# A helical minibinder against adenosylcobinamide kinase/guanylyltransferase

The surface covered by this binder included two strands and the short loop joining them, a helix bearing charged side chains, and two further loops with aromatic and aliphatic residues. It belonged to the bifunctional adenosylcobinamide kinase/adenosylcobinamide-phosphate guanylyltransferase from Eubacteriales.

Target sequence: MILIIGGAYQGKLAFAKEKFNVNDKNIFFCNDESINIDFDKKIIANIDKFILAMLKNNIEPIIYIKDNIDKFKNKIITCEDISCGIVPIDYEMRMLRESIGHCLSILSKNSDKVVRLFCGIPMELK

Starting minibinder, 87 residues: SREEDEALTQFYVKAARKALSKANLKEQKAAYRRSKNSFDATIAHLKDQIKKTKDGELKEELESLLSLYEEMKRIILKDEAEYIKNN

Folding the sequences together gives this model.
Amino acid sequence: MILIIGGAYQGKLAFAKEKFNVNDKNIFFCNDESINIDFDKKIIANIDKFILAMLKNNIEPIIYIKDNIDKFKNKIITCEDISCGIVPIDYEMRMLRESIGHCLSILSKNSDKVVRLFCGIPMELK
Amino acid sequence: SREEDEALTQFYVKAARKALSKANLKEQKAAYRRSKNSFDATIAHLKDQIKKTKDGELKEELESLLSLYEEMKRIILKDEAEYIKNN
């Protein structure tokens, strides 16, 4: 599993596609209206939106990720790290920020590589 | 403060240069392209937020942040230009 983190506009998906040579048809885009992930895709993009969707449906994202960690094996995951956000205005969701942080801890522990994107520049953390 | 902003800029630029020094030629070119696109998108978004913000203190904070990103962009673009000239 490879975890790619960073704020909005940091180039996470572009990096994932270019680094791992993944075409657009092999990308699943999480959104905040669905609690489903297509695990046949190589890239699972914007898992922060999936976490929000689970919270909206009263499902604990941390427990779901722990119980289903094997489904994320060999996937490339992108997540917006709200703590590294560039635009602080109107982006205040304490519970979401905390939940993303806990989920990132679990995903990072189960990742072979963790990369932070800053303005298109990849910084390997693990 | 201006001293703190300069220190943060130098820290991020140094970290970026270190990361690029570990990348191969193809990855370095891709990283400069992503960086340019990322800075352009971020700067455009900050400019839009400044235009929409009525609170003077918040507006000043956003303008300071915009200046920081513009400075980092100038440095990275200069590094890219030197890289291209030598390769």

All structures and changes in binding were computed by a model that assessed predicted interfaces, and none was measured. A script chose the mutations, all in the binder, and each mutant was built on the running best and compared with it.

## Helix 2 and its neighbours in helix 1

With p.Ala31Pro + p.Arg34Ile + p.His45Trp + p.Gln49His, computed binding went down sharply, and the starting design remained the running best. Binder Arg34 had formed a salt bridge with target Glu18 and a hydrogen bond to the backbone of target Gly120, neither of which an isoleucine side chain can supply. Binder His45 had rested on target Tyr9, while Ala31 and Gln49 made little or no contact. The mutant could not be placed reliably. Losing the arginine and putting proline inside helix 2 were both plausible causes.

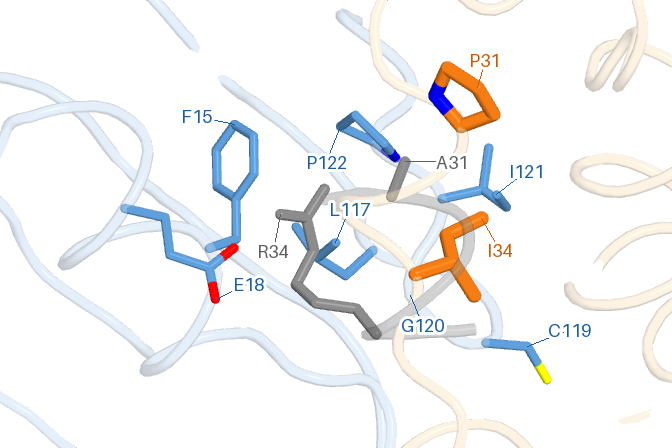
Binder p.Arg34Ile and p.Ala31Pro, laid onto the earlier pose near target Phe15, Glu18 and Gly120, with old side chains gray, new ones orange and target residues blue. Here and below, any dashes link polar atoms that lie close in one sampled model; only those that persist from model to model count as bonds in the text.

The mutation p.Ala30Gln improved the modelled interface and was carried forward. In helix 2, binder Ala30 had only grazed target Glu18, whereas glutamine lay against it. A longer, uncharged polar side chain probably suited this spot because it could reach the acidic residue while remaining comfortable in water.

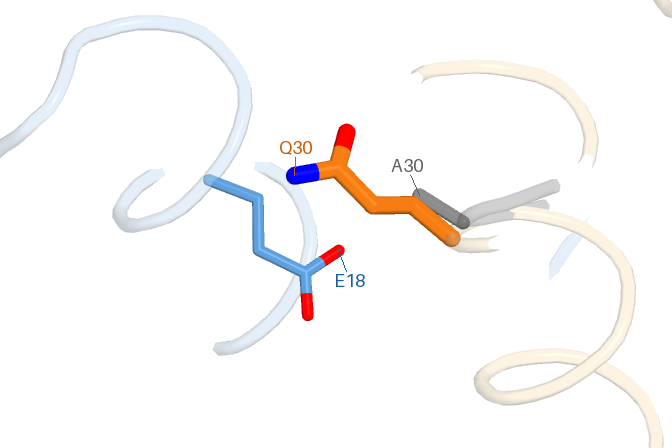
Binder p.Ala30Gln beside target Glu18.

For p.Tyr12Leu + p.Ala19Leu + p.Arg34Lys + p.Ser38Ala, the modelled interface deteriorated greatly, and the mutant was dropped. In helix 1, Tyr12 had covered target Phe118, Cys119 and Ile121, and Ala19 had skimmed the strand. Binder Ser38 had hydrogen-bonded to the backbone of target Tyr9, and alanine lacks its hydroxyl. Lysine kept the charge of Arg34 but not its flat, hydrogen-bonding guanidinium group. Either polar change might have mattered, but no dependable arrangement emerged to inspect.

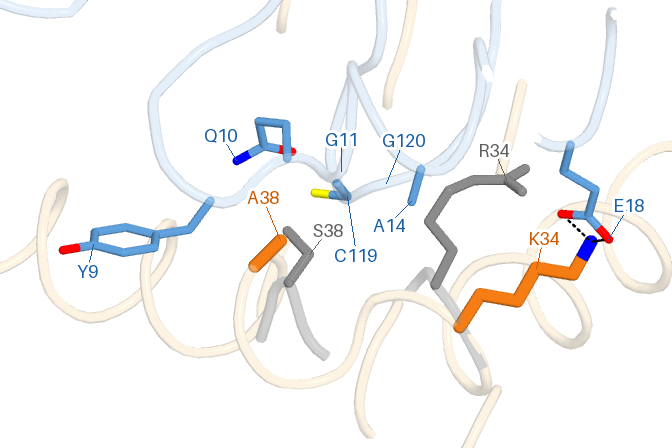
Binder p.Arg34Lys and p.Ser38Ala with target Tyr9, Gln10, Glu18 and Gly120.

Computed binding under p.Ala16Asn + p.Phe39Ile went down, leaving the running best in place. Binder Ala16 had sat against target Ile121, and binder Phe39 against target Cys119. The binder now adopted a different pose, with Asn16 brushing target Gly120 and Ile39 meeting target Arg116. A polar amide may have fitted poorly against the nonpolar strand, although the lost ring could also have caused the shift.

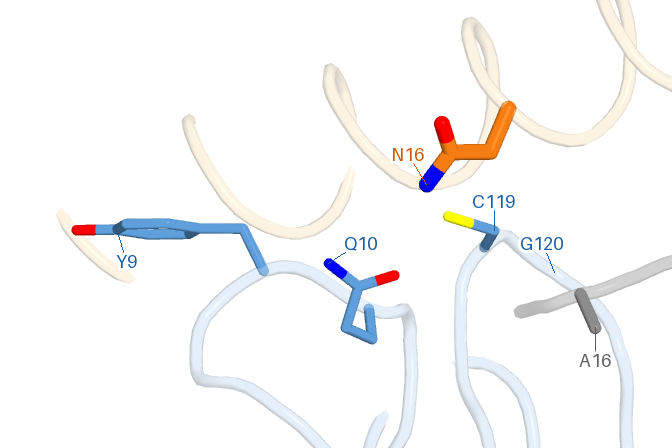
Binder p.Ala16Asn near target Tyr9, Gln10, Cys119 and Gly120, with the old binder laid onto the new pose.

The combination p.Leu8Met + p.Glu27Arg + p.His45Phe + p.Leu46Trp sent computed binding far down and was discarded. Binder Glu27 had paired with target Lys19, so arginine would have brought like charges together. Tryptophan added bulk where Leu46 had just reached target Ile86, and the other mutations altered side chains resting on target Phe118 and Tyr9. Without a trustworthy pose, repulsion and crowding remained conjectures.

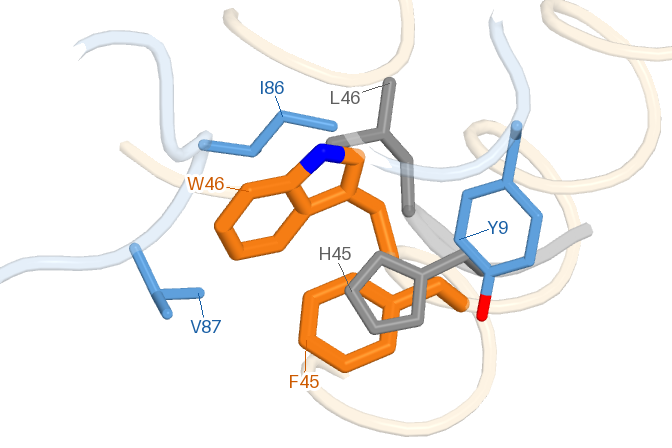
Binder p.Leu46Trp and p.His45Phe, laid onto the earlier pose beside target Tyr9, Ile86 and Val87.

After p.Glu27Pro + p.Arg34Pro + p.Phe39Met + p.Leu58Ala, the modelled interface deteriorated severely, and nothing was retained. Proline lacks the backbone hydrogen that a helix needs, and here it replaced the partners of target Lys19 and Glu18 in helix 2. The binder also gave up its ring against target Cys119 and shortened a side chain near target Pro88. No convincing placement was found, perhaps because the helix itself was disrupted.

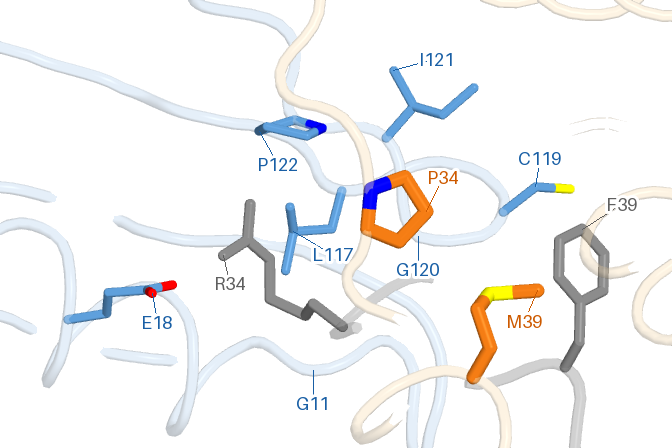
Binder p.Arg34Pro and p.Phe39Met near target Glu18, Cys119 and Gly120.

## Around the rim of the interface

With p.Ala19Phe + p.Thr42Val, computed binding went up sharply, giving a new running best. In helix 1, Phe19 settled against target Pro122, which alanine had scarcely reached. In helix 2, Val42 met target Tyr9 more fully than threonine had. Aromatic rings often stack well on proline, and valine replaces the threonine hydroxyl with a methyl group. Better nonpolar contact was the likely reason, though the share of each mutation was unknown.

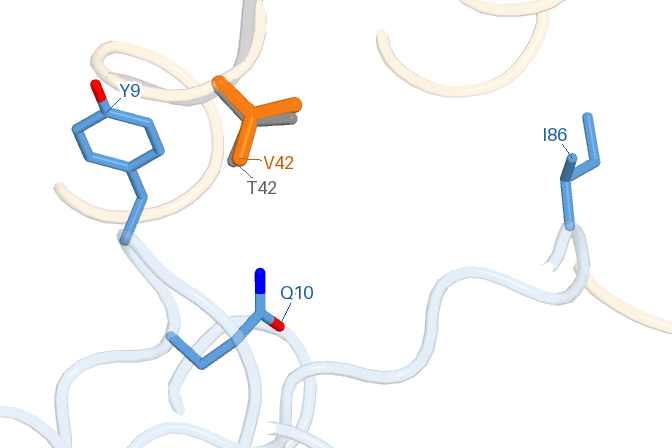
Binder p.Thr42Val among target Tyr9, Gln10 and Ile86.

The charge reversal p.Arg33Glu left computed binding about level and was not adopted. In helix 2, Arg33 had made a salt bridge with target Glu18, while glutamate made no lasting contact. That bridge appeared dispensable, possibly because binder Arg34 already paired with the same residue.

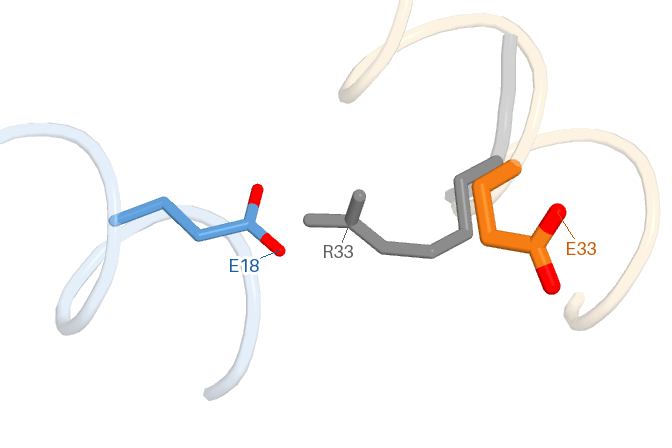
Binder p.Arg33Glu and target Glu18.

Under p.Ala15Leu + p.Leu65Glu + p.Glu70Gln + p.Glu80Met, the modelled interface improved greatly, and all four mutations joined the running best. In helix 1, Leu15 spanned target Ile121 and Met123, where alanine had met only the methionine. In helix 3, Glu65 and the unchanged Leu58 gained contact with target Ile86, while positions 70 and 80 stayed off the target. Binder Leu8 left target Phe118, and binder Tyr12 left target Cys119 and Ile121. Fuller coverage of the strand and loop may have outweighed those losses, but no mutation could be credited alone.

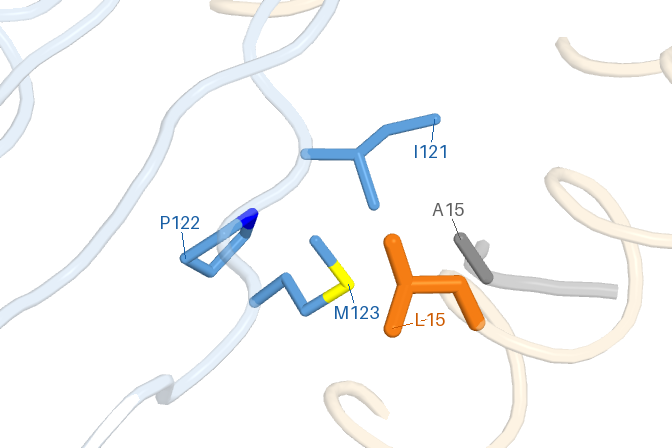
Binder p.Ala15Leu beside target Ile121, Pro122 and Met123.

The mutant p.Leu15Ala + p.Gln30Ala + p.Ser35Arg + p.Glu65Leu took computed binding steeply down and was set aside. The alanines hardly reached target Ile121 and Glu18, and Leu65 lost hold of target Ile86. Binder Arg35 preserved the hydrogen bond that serine had made to the backbone of target Cys119, and also leaned on target Ile121. The reversions probably cost useful contact, although the bulky arginine might have contributed too.

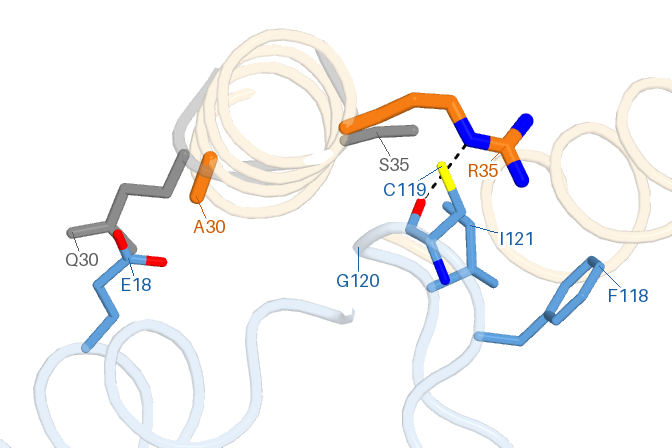
Binder p.Ser35Arg and p.Gln30Ala with target Glu18, Cys119 and Ile121.

Computed binding with p.Ala41Gly was essentially unchanged, so the running best kept its alanine. That methyl group in helix 2 had rested on target Tyr9, which glycine only brushed. The contact seemed to contribute little.

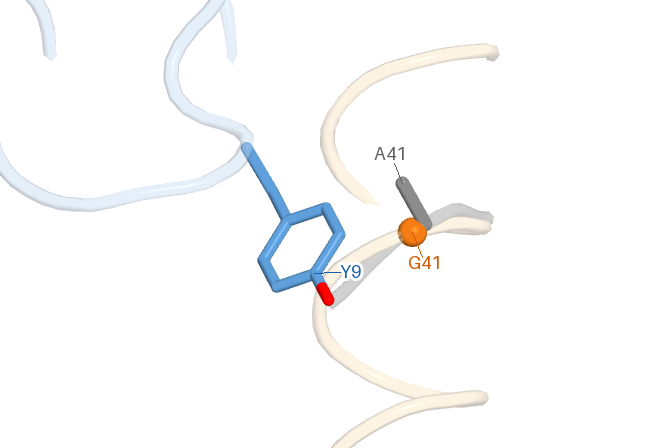
Binder p.Ala41Gly next to target Tyr9.

The pair p.Phe19Tyr + p.Gln49Met left the modelled interface much as it was and was not kept. Binder Tyr19 lay on target Pro122 as phenylalanine had, suggesting that either ring could serve. In helix 2, Met49 made fuller contact with target Val87 than glutamine had, without an evident net benefit.

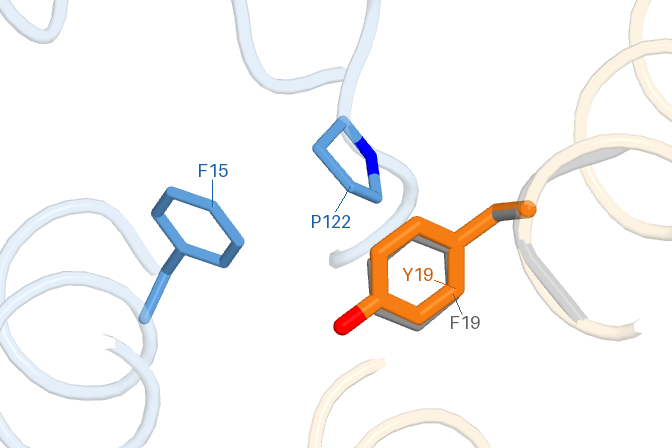
Binder p.Phe19Tyr with target Phe15 and Pro122.

## The target strands and their flanks

With p.Tyr12Phe + p.Met72Leu, computed binding held steady, and the running best stood. Binder Phe12 stayed on target Phe118 and added target Cys119, whereas Leu72 in helix 3 lost the methionine's contact with target Phe118. Elsewhere, binder Glu27 gained a salt bridge to target Lys19 as binder Ala16 slipped off target Ile121. These changes were perhaps minor, or offset one another.

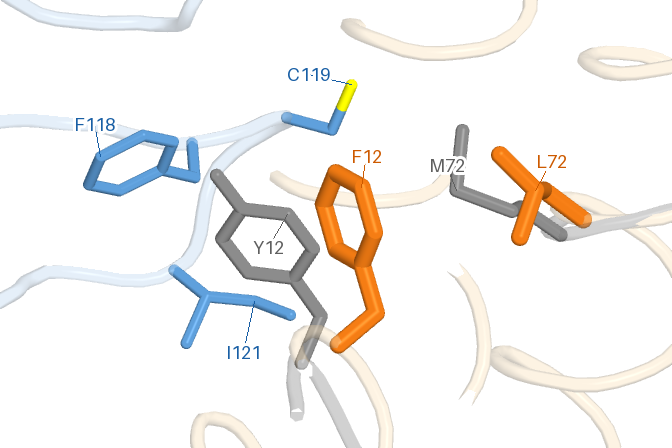
Binder p.Tyr12Phe and p.Met72Leu around target Phe118, Cys119 and Ile121.

Following p.Glu27Leu + p.Gln49Ser, the modelled interface deteriorated, and both mutations were dropped. In helix 2, Glu27 had lightly touched target Lys19, while leucine grazed target Glu18 instead. Binder Ser49 lost the glutamine's faint contact with target Val87. Farther away, binder Leu58 and Glu65 came off target Ile86, although other contacts formed. That shift or a lost charge attraction might have mattered, since the slight local contacts explained little.

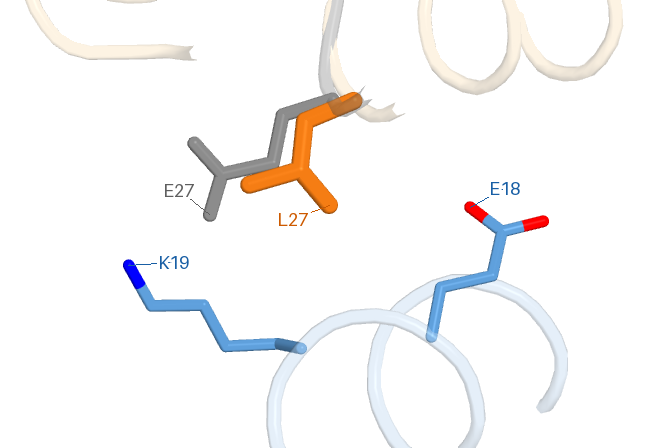
Binder p.Glu27Leu near target Glu18 and Lys19.

For p.Tyr12Arg + p.Ala16Phe + p.Val42Phe + p.Glu65Gln, computed binding went down heavily, and the running best was retained. Binder Arg12 and Gln65 still met target Phe118 and Ile86, respectively. Binder Phe16 added target Phe118, and Phe42 pressed on target Tyr9, which valine by then only skimmed. However, binder Phe11 left target Met123, and binder Leu15 left target Ile121. Extra bulk, or a charge on a nonpolar patch, may have unsettled helix 1.

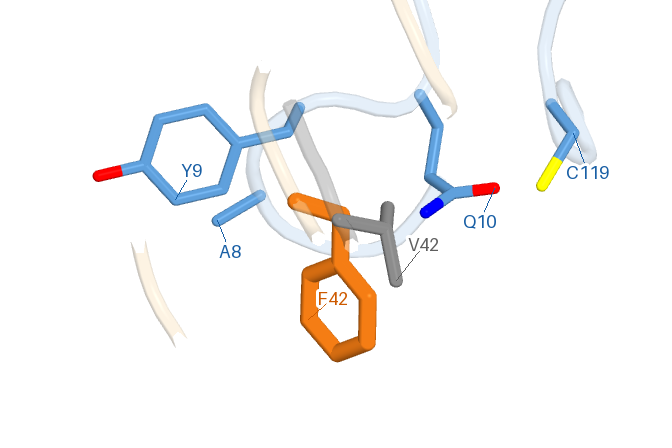
Binder p.Val42Phe among target Ala8, Tyr9, Gln10 and Cys119.

The set p.Phe11Trp + p.Tyr12Leu + p.Ala41Glu + p.Glu65Leu made little difference to computed binding and was not carried forward. Binder Trp11 kept target Met123 and added target Phe118, while Leu12 moved from that ring to target Cys119 and Ile121. Binder Glu41 still lay on target Tyr9, but Leu65 lost target Ile86. The neighbours in helix 1 seemed able to share out the nonpolar surface, and Glu65 was not essential in this setting.

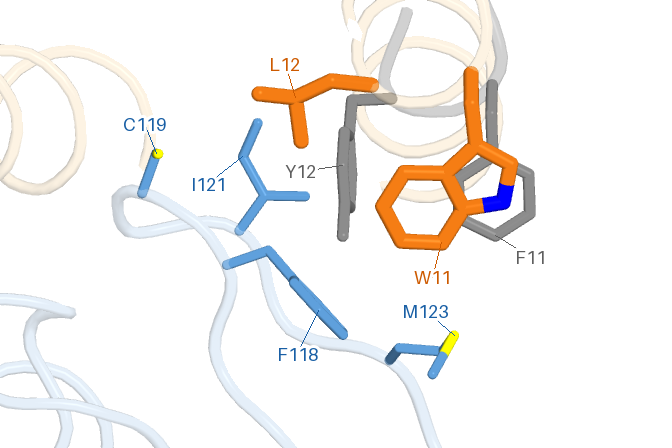
Binder p.Tyr12Leu and p.Phe11Trp with target Phe118, Cys119, Ile121 and Met123.

## Helices 2 and 3 along the target loops

On its own, p.Leu62Tyr left computed binding about the same, and leucine stayed. In helix 3, Leu62 had rested against target Ile86, whereas tyrosine found no consistent partner. Other binder side chains around that isoleucine may have made the contact redundant.

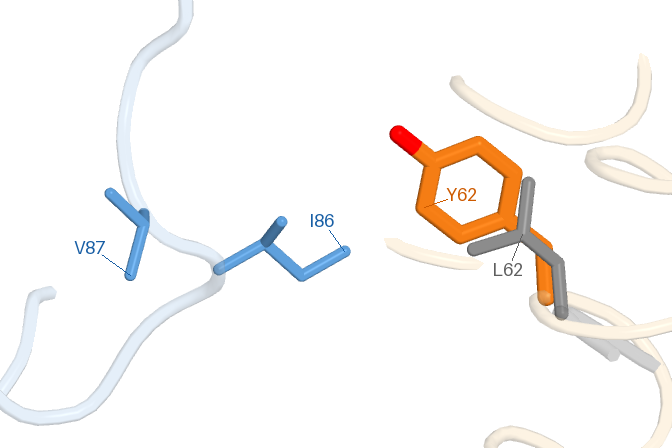
Binder p.Leu62Tyr near target Ile86 and Val87.

The modelled interface of p.Gln30Ala + p.Phe39Leu + p.Tyr69Ile + p.Met72Leu deteriorated, and the mutant was discarded. Binder Leu39 maintained contact with target Cys119, but Ala30 scarcely reached target Glu18. In helix 3, Ile69 and Leu72 both lost target Phe118, and position 69 also lost target Cys119. Since p.Met72Leu had been tolerated in another pairing, positions 30 and 69 were likelier causes, though only position 30 had been tested alone.

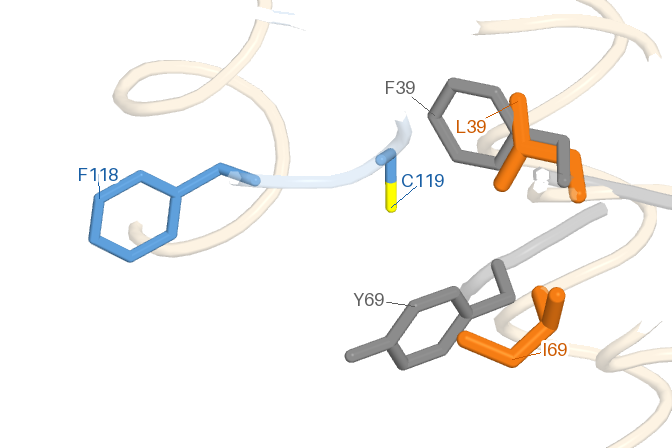
Binder p.Phe39Leu and p.Tyr69Ile beside target Phe118 and Cys119.

With p.Gln30Ala + p.Ser35Arg + p.Val42Thr + p.Glu65Leu, computed binding went far down, and the running best was unchanged. The reversions removed side chains that had met target Glu18 and Ile86 or brushed target Tyr9. Arginine again replaced the small serine at the backbone of target Cys119. Crowding may have compounded the lost contacts, but the pose was too uncertain to show it.

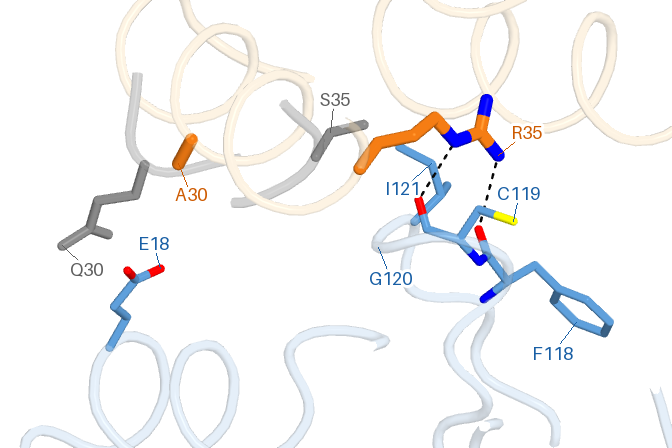
Binder p.Ser35Arg and p.Gln30Ala near target Glu18, Phe118, Cys119 and Ile121.

## The whole interface

The overall best design carried p.Ala15Leu + p.Ala19Phe + p.Ala30Gln + p.Thr42Val + p.Leu65Glu + p.Glu70Gln + p.Glu80Met. Its interface was predicted with confidence, and its computed binding was far above that of the start.

Final sequence: SREEDEALTQFYVKLARKFLSKANLKEQKQAYRRSKNSFDAVIAHLKDQIKKTKDGELKEELESELSLYQEMKRIILKDMAEYIKNN

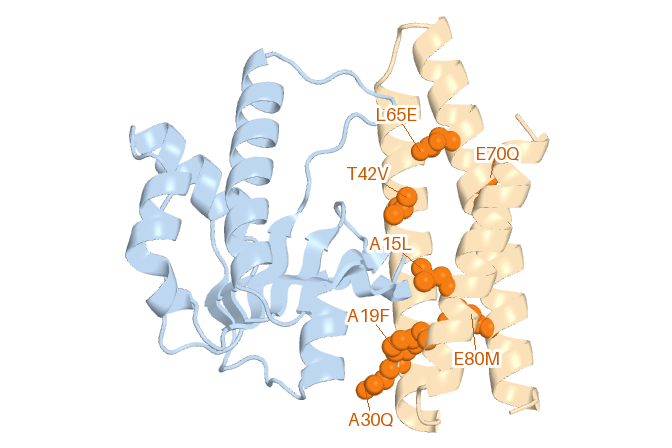
The whole final complex, with the target pale blue, the binder pale orange and side chains that differ from the start as orange spheres.

The predictions favored a polar centre on helix 2. Binder Arg34 paired with target Glu18, and Arg34, Ser35 and Ser38 hydrogen-bonded to the target backbone at Gly120, Cys119 and Tyr9, respectively. Every mutant altering one of these binder residues fared far worse, though always with other mutations present. Glutamine at binder position 30 was the only gain isolated by a single mutation.

Around that centre, the predictions favored nonpolar coverage of target Phe118 to Met123. On helix 1, this meant large hydrophobic residues at 11 and 12, leucine at 15, a small alanine at 16 and an aromatic ring at 19, with Phe39 and Tyr69 contributing from the other helices. Binder Val42 and His45 lay by target Tyr9, and helix 3 covered target Ile86, where individual contacts appeared more negotiable.

On the evidence of combined mutations, the predictions argued against prolines in helix 2, replacing Arg34 even with lysine, arginine at binder positions 12 or 35, bulky rings at 16 and 42, and removing Glu27. They favored side chains sized to the available space, since added contact alone did not reliably raise computed binding.